# Side-chain substitutions in a minibinder against ribonuclease P protein

The target is the protein component of ribonuclease P from Alloalcanivorax.

Target sequence: MVHRSALPDSPSLSFTRDQRLLGGDQFRAVFDAPDFRVSDRYILILARRNNLPQARLGLVVGRRRARRAVDRGAIKRRAREQFRLRQHALAGLDLIVLLRAPCPPDGGRSATPLLASLLDKLLAKRQQD

Starting minibinder sequence: SSEEEEQFRYALGLARFAAEYIEDVRSDPDADEEDRQVYKALKSFVRGFLKRFLGIDVPDDDQ

This is the structural model for those sequences.
Amino acid sequence: MVHRSALPDSPSLSFTRDQRLLGGDQFRAVFDAPDFRVSDRYILILARRNNLPQARLGLVVGRRRARRAVDRGAIKRRAREQFRLRQHALAGLDLIVLLRAPCPPDGGRSATPLLASLLDKLLAKRQQD
Amino acid sequence: SSEEEEQFRYALGLARFAAEYIEDVRSDPDADEEDRQVYKALKSFVRGFLKRFLGIDVPDDDQ
Repeated sequence: MVHRSALPDSPSLSFTRDQRLLGGDQFRAVFDAPDFRVSDRYILILARRNNLPQARLGLVVGRRRARRAVDRGAIKRRAREQFRLRQHALAGLDLIVLLRAPCPPDGGRSATPLLASLLDKLLAKRQQD
Repeated sequence: SSEEEEQFRYALGLARFAAEYIEDVRSDPDADEEDRQVYKALKSFVRGFLKRFLGIDVPDDDQ
């Protein structure tokens, strides 16, 4: 069971290294020329088409907007979860999620509905293509 | 034009945000490898912004 159903190999919703947007050129391209933008007061999501069969995610969560390392980690974890749940619908997009205003220090709880709403709005914009 | 003005405002807002994040990572003893990779990409973005909109050439110091 554990070996055949190990988390990275079995679930279609796993988050792997290939889904991380860490390369300088690919990351910069999304920043320079996004195809889609959605935002609210706290979070900005940028997306750019990547011509791959998968989606990729980059995260920008700085100390000015989440002072404690535990809060930054929690927000990043929430963003990865909301991305993972939608990864097949997001296929073909490189996304960057930016925290642009301070969130309450609540383990990312207030960020989750914001992330979900923005990702759904992004998917709606994509469908209008 | 309105389109060019909107593009500049967008790029300026991102450049200001990127500069703040760059300083946050530079001064953060808890920054991890992911943060440092994003840091490098945002330095490249800011350098591009300065060249494109202000005509300032900043050398790439990551060799």

All structures and changes in binding described here are computed predictions, not laboratory measurements.

## Design 1: E34Y, L42W, F45R

Substituting E34Y, L42W and F45R in the binder's second helix greatly reduces predicted binding. Y34 gains a hydrogen bond to the backbone of target L59 but gives up the salt bridges to target K76 and R80. W42 reaches target V60, while R45 trades contact with target F31 and D32 for target R28, a like-charged neighbor. The lost charge pairing and aromatic contact may outweigh the gains. The starting sequence remains the working design.

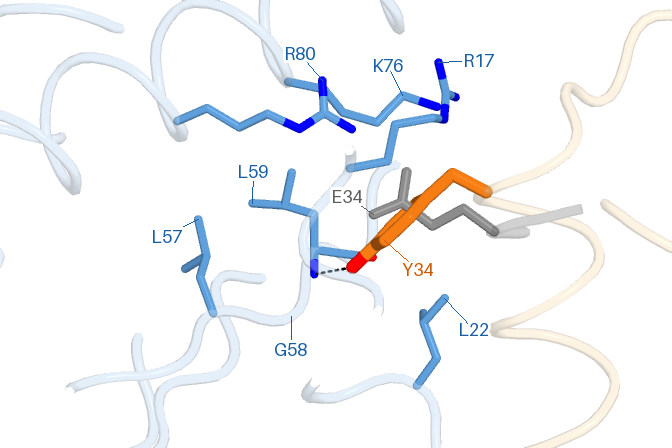
Binder E34Y near target L22, L59, K76 and R80, with the old side chain gray, the new one orange and target residues blue. Dashes in these pictures mark polar contacts in a single prediction; a bond that most other predictions lack is treated as absent in the text.

## Design 2: E20L, E34R

With E20L and E34R, predicted binding is improved. In the binder's first helix, L20 still lies against target R64 but cannot form the salt bridge to R65. Binder R34 touches target L21 instead of pairing with K76 and R80. Binder A41 and S44 gain contact with the target helix bearing R28 and F31, but the contacts do not readily explain an improvement that sacrifices salt bridges. Both substitutions enter the working design.

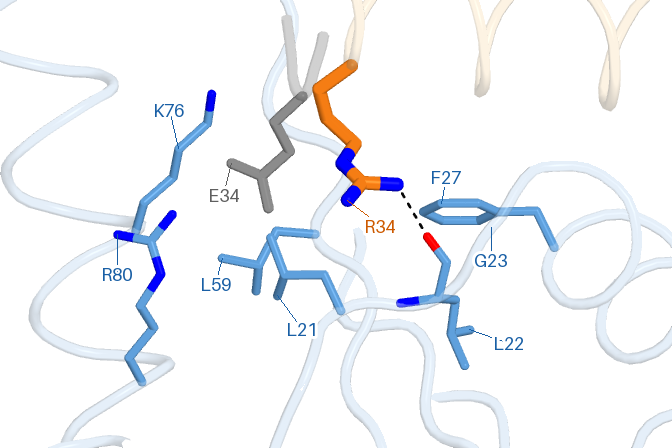
Binder E34R with target L21, L22, K76 and R80.

## Design 3: Y10I, L14V, S44Q

The combination of Y10I, L14V and S44Q is predicted to be severely damaging, and no reliable complex emerges. In the working design, Y10 hydrogen-bonds to the backbone of target F31 and rests against P34, R37 and L46. Binder L14 also meets F31, and binder S44 hydrogen-bonds to target R28. Isoleucine lacks tyrosine's hydroxyl and valine is shorter than leucine, so the grip around F31 probably loosens. None of the three is kept.

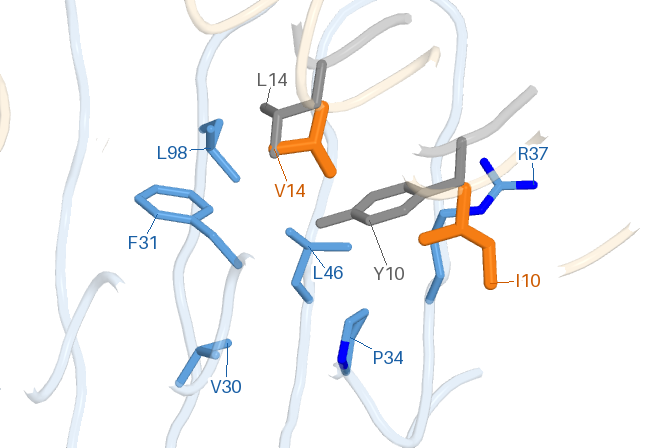
Binder Y10I and L14V around target F31, P34, R37 and L46.

## Design 4: Y10W, L20E, D24T

Predicted binding falls sharply with Y10W, L20E and D24T. Binder E20 forms salt bridges with target R64 and R65, but T24 only grazes R64, where aspartate made a salt bridge. W10 retains target P34 and R37 while losing L46 and the hydrogen bond to F31. The losses at positions 10 and 24 are the likelier causes, and the working design stands.

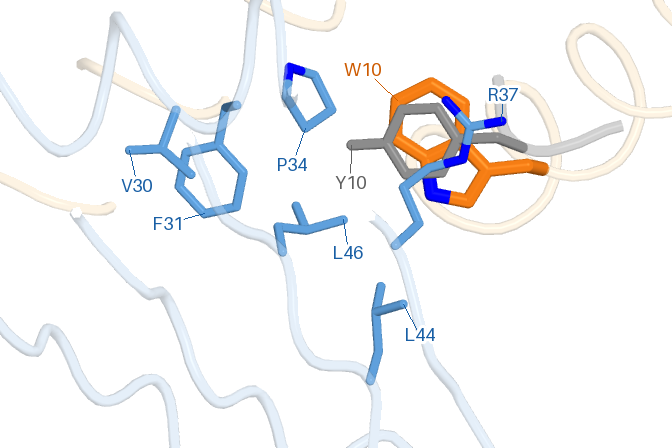
Binder Y10W beside target F31, P34, R37 and L46.

## Design 5: Y10D, R34I, L42I

Introducing Y10D, R34I and L42I is predicted to be highly damaging, leaving the binder without a dependable placement. Aspartate is probably too short and polar to cover the surface that Y10 occupies between target F31 and L46. The isoleucines replace side chains touching target L21 and F31, and their individual effects cannot be separated. The design is set aside.

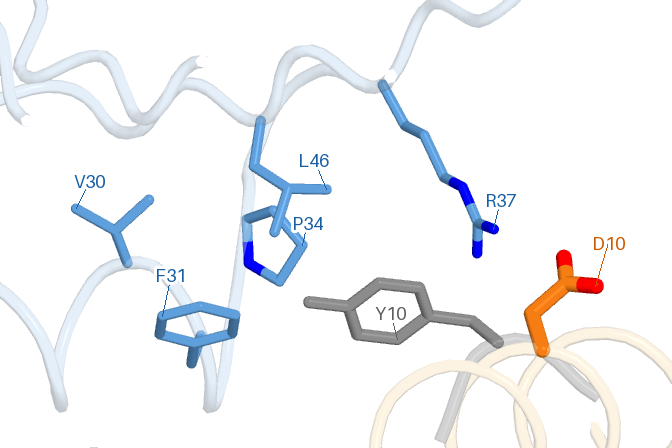
Binder Y10D with target F31, P34, R37 and L46.

## Design 6: Y21I, G48D

Y21I together with G48D strongly reduces predicted binding, and the model finds no convincing arrangement. Binder Y21 lays its ring against target V60 and G62, at the end of a strand. Glycine leaves the backbone exposed, a surface that may suit a flat ring better than branched isoleucine. Binder G48 has no consistent target contact, though a new charge there could also matter. Neither substitution is retained.

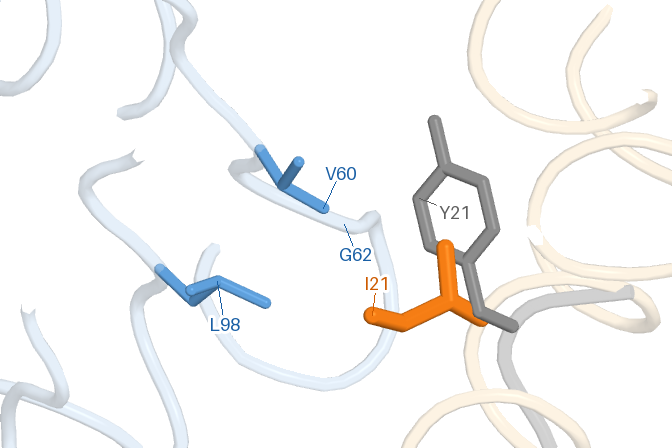
Binder Y21I near target V60, G62 and L98.

## Design 7: D28T, Q37L

The pair D28T and Q37L is predicted to be very damaging, with no trustworthy bound structure. D28, in the loop between the binder's helices, forms a salt bridge with target R63 that neutral threonine cannot reproduce. Binder Q37 merely brushes target L22 and G24, so the lost charge is the more evident explanation. The working design stays the same.

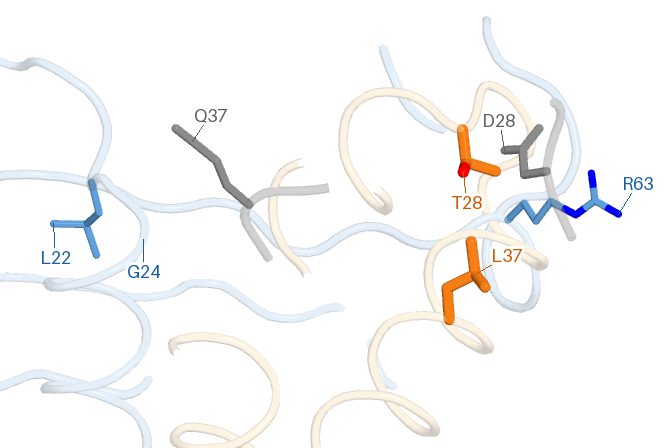
Binder D28T and Q37L, overlaid on the earlier design's pose, with target R63, L22 and G24.

## Design 8: F17A, Y21F

When F17A accompanies Y21F, predicted binding is greatly reduced and the binder's position becomes uncertain. Binder F17 covers target V60 and L98 on the strands and reaches R100. Alanine would leave much of this largely nonpolar patch bare. Y21F removes only a hydroxyl from the ring facing target V60 and G62, so suspicion falls mainly on F17A. The pair is not carried forward.

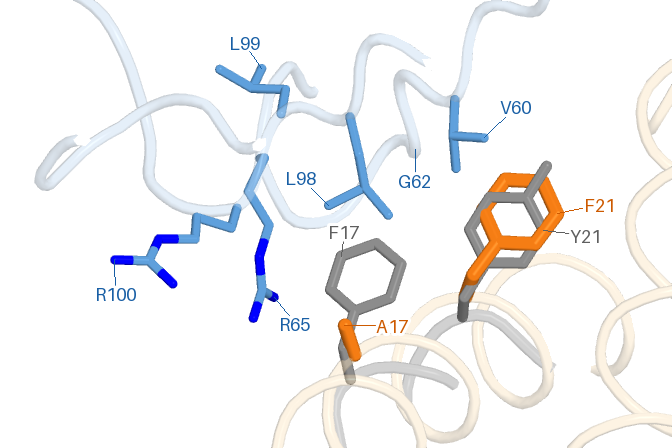
Binder F17A and Y21F, overlaid on the earlier design's pose, with target V60, G62, L98 and R100.

## Design 9: F17N, Y21L, R34Y

A large reduction in predicted binding follows F17N, Y21L and R34Y, and no credible complex forms in the model. Both binder rings over target V60 disappear, one replaced by a small polar amide, which plausibly undermines the nonpolar center of the interface. The effect of replacing binder R34, which touches target L21, is unresolved. All three are discarded.

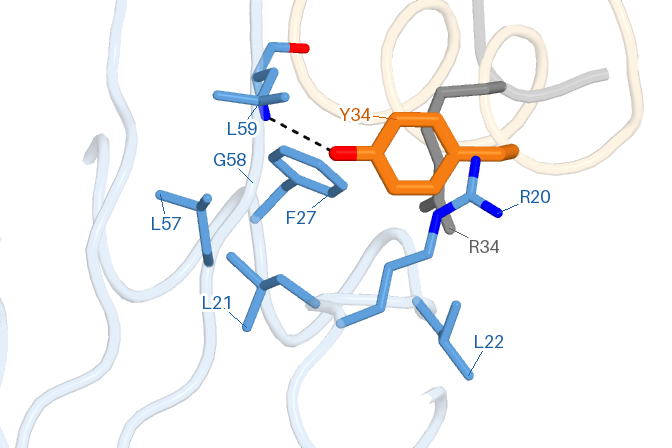
Binder R34Y near target R20, L21, L22 and L59.

## Design 10: L20E, L42F

Combining L20E with L42F is predicted to be advantageous. Binder E20 recovers its salt bridge to target R65 while staying against R64. F42 keeps leucine's contact with target F31 and extends to V60, and binder F17 gains contact with R65. Charge pairing and fuller nonpolar packing could each contribute. Both substitutions join the working design.

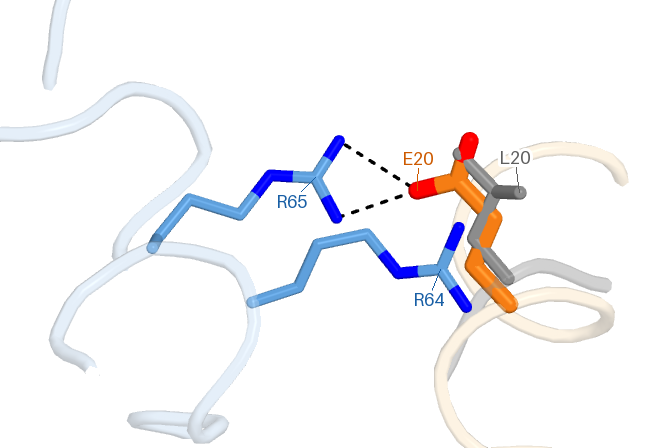
Binder L20E beside target R64 and R65.

## Design 11: Y21R, F45H

With Y21R and F45H, predicted binding is heavily reduced, and no well-defined complex results. Arginine replaces the ring over target V60 and G62, bringing positive charge near the target's R63–R65 loop. Histidine is smaller and more polar than binder F45, which leans on target F31 and D32. Either mismatch could be responsible, and neither substitution is adopted.

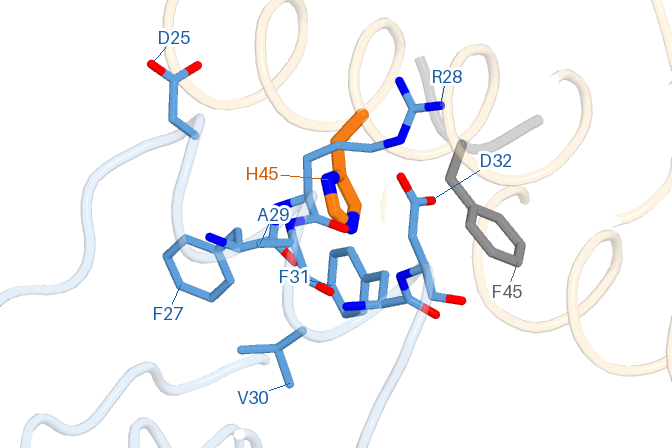
Binder F45H, overlaid on the earlier design's pose, with target R28, F31 and D32.

## Design 12: Y39L, F45V

Y39L and F45V are together predicted to be damaging, though not severely. V45 still touches target F31 but no longer reaches D32, and a new hydrogen bond from binder Q37 to the backbone of target G24 does not compensate. Valine may cover F31 less well than a ring does. Position 39 makes no lasting target contact in either form, so any effect there is probably indirect. The working design is retained.

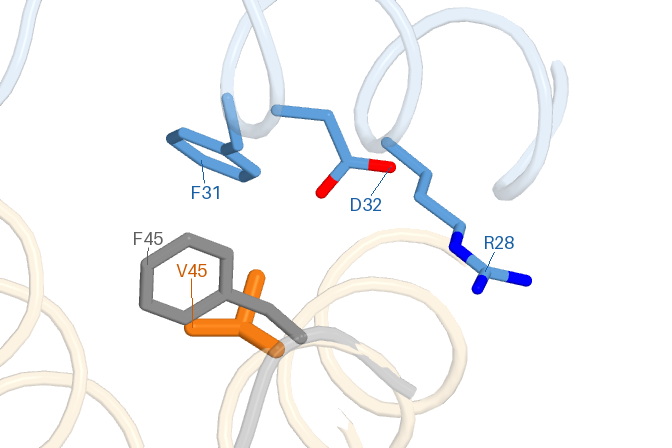
Binder F45V with target R28, F31 and D32.

## Design 13: E20L, F42I, F45L

Making E20L, F42I and F45L is predicted to be severely damaging, and the model cannot place the binder reliably. The substitutions remove the salt bridge to target R65 and both of the second helix's rings against target F31. Since L20 is part of the improved design 2, losing the rings seems the stronger explanation. The working design keeps its residues.

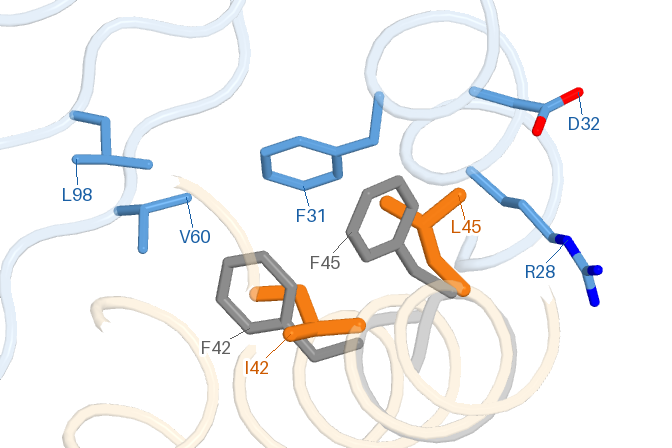
Binder F42I and F45L around target R28, F31, D32 and V60.

## Design 14: A18G, Y21F, R34E

Predicted binding is improved by A18G, Y21F and R34E. Binder R34 sits near the like charge of target R80, whereas E34 forms a salt bridge with K76, hydrogen-bonds to the L59 backbone and touches F27. This is the clearest chemical gain, although it is not tested alone.

Binder F21 preserves the contacts with target V60 and G62, suggesting that the hydroxyl is dispensable and that F17A is the problem in design 8. Position 18 has no steady target contact before or after. Binder F42 loses target V60 and binder F45 loses target D32, so neither contact seems essential. All three substitutions pass into the working design.

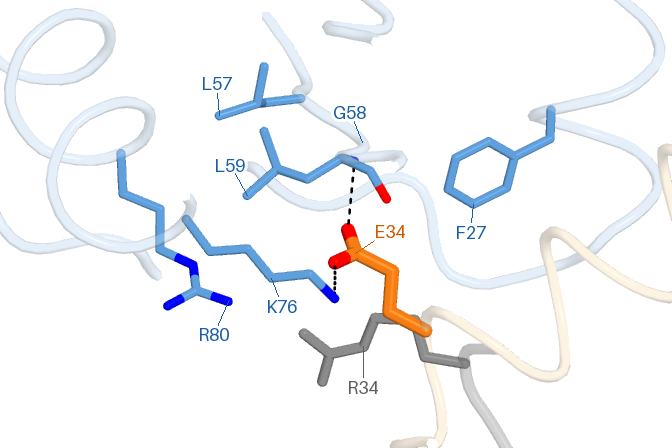
Binder R34E with target F27, L59, K76 and R80.

## Design 15: A41R, S44P

A41R with S44P brings a steep reduction in predicted binding and no secure placement. Binder A41 nestles among target G24, F27, R28 and F31, where a long, positive side chain is unlikely to fit. Proline removes the hydroxyl that binder S44 offers target R28 and may distort the binder's helix. Both are left out.

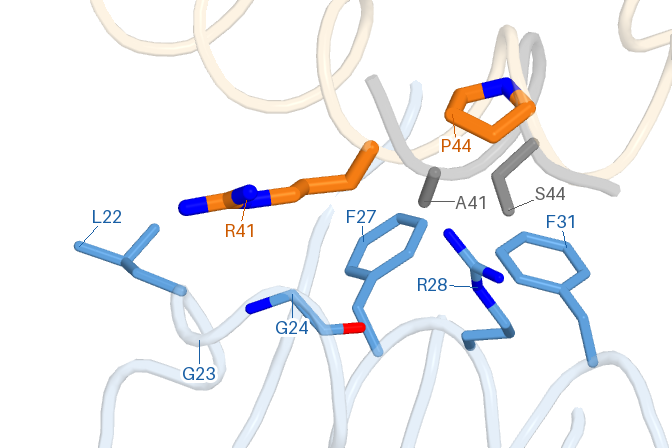
Binder A41R and S44P facing target G24, F27, R28 and F31.

## Design 16: D35E, A41W

D35E and A41W are jointly predicted to be strongly damaging. Binder E35 keeps the negative charge but loses aspartate's salt bridge to target K76, making only glancing contacts. W41 touches target R28 and F31 but loses G24 and F27, and binder F17 loses target L99 and R100. The bulky ring may push the partners out of register. The working design is unaltered.

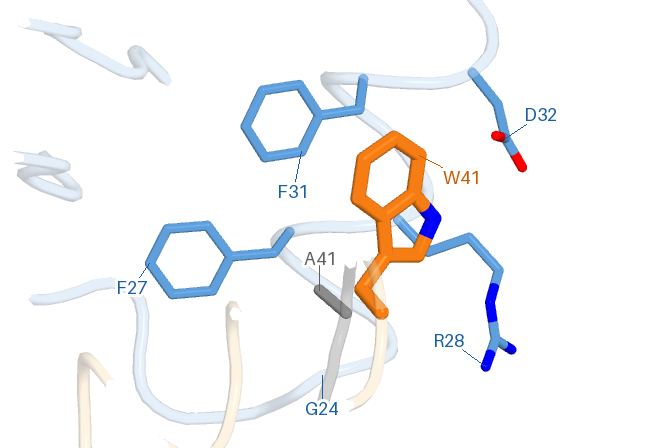
Binder A41W against target G24, F27, R28 and F31.

## The resulting design

Design 14 is the best overall, with a confidently modelled interface and predicted binding greatly improved over the start. Positions 20 and 34 have returned to glutamate, leaving A18G, Y21F and L42F as the net substitutions.

Final sequence: SSEEEEQFRYALGLARFGAEFIEDVRSDPDADEEDRQVYKAFKSFVRGFLKRFLGIDVPDDDQ

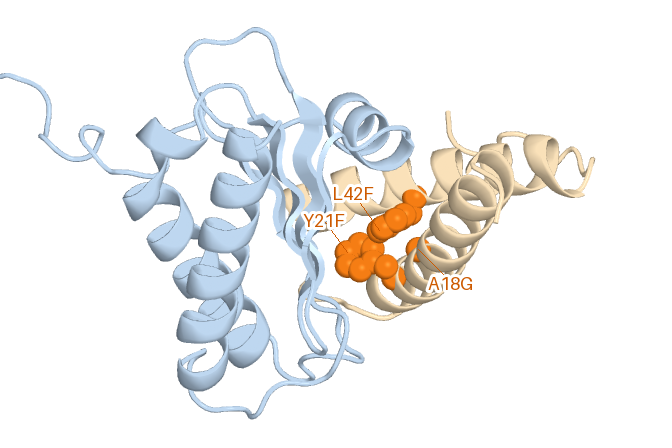
The whole final complex, with the target pale blue, the binder pale orange and side chains that differ from the start as orange spheres.

## What the target wants from a binder

The predictions favor a nonpolar, largely aromatic center, although every design changes several residues and single-position preferences remain inferences. Binder F17 and either phenylalanine or tyrosine at 21 cover the target surface around V60, G62 and L98. Binder L14, F42 and F45 surround target F31, while Y10 hydrogen-bonds to its backbone. A small residue at binder 41 and serine at 44 suit the close approach to the target's G24–F31 stretch.

Around this center, the predictions favor acidic side chains. Binder E20, D24 and D28 meet target R64, R65 and R72, and binder D32, E34 and D35 pair with target K76. Positions 20 and 34 appear more flexible, since leucine and arginine there also feature in an improved design.

The substitutions to avoid, on these predictions, are those that replace Y10, remove the rings at binder 17, 21 or 45, put isoleucine or tryptophan at 42, add bulk at 41, place proline at 44, or neutralize D24 or D28.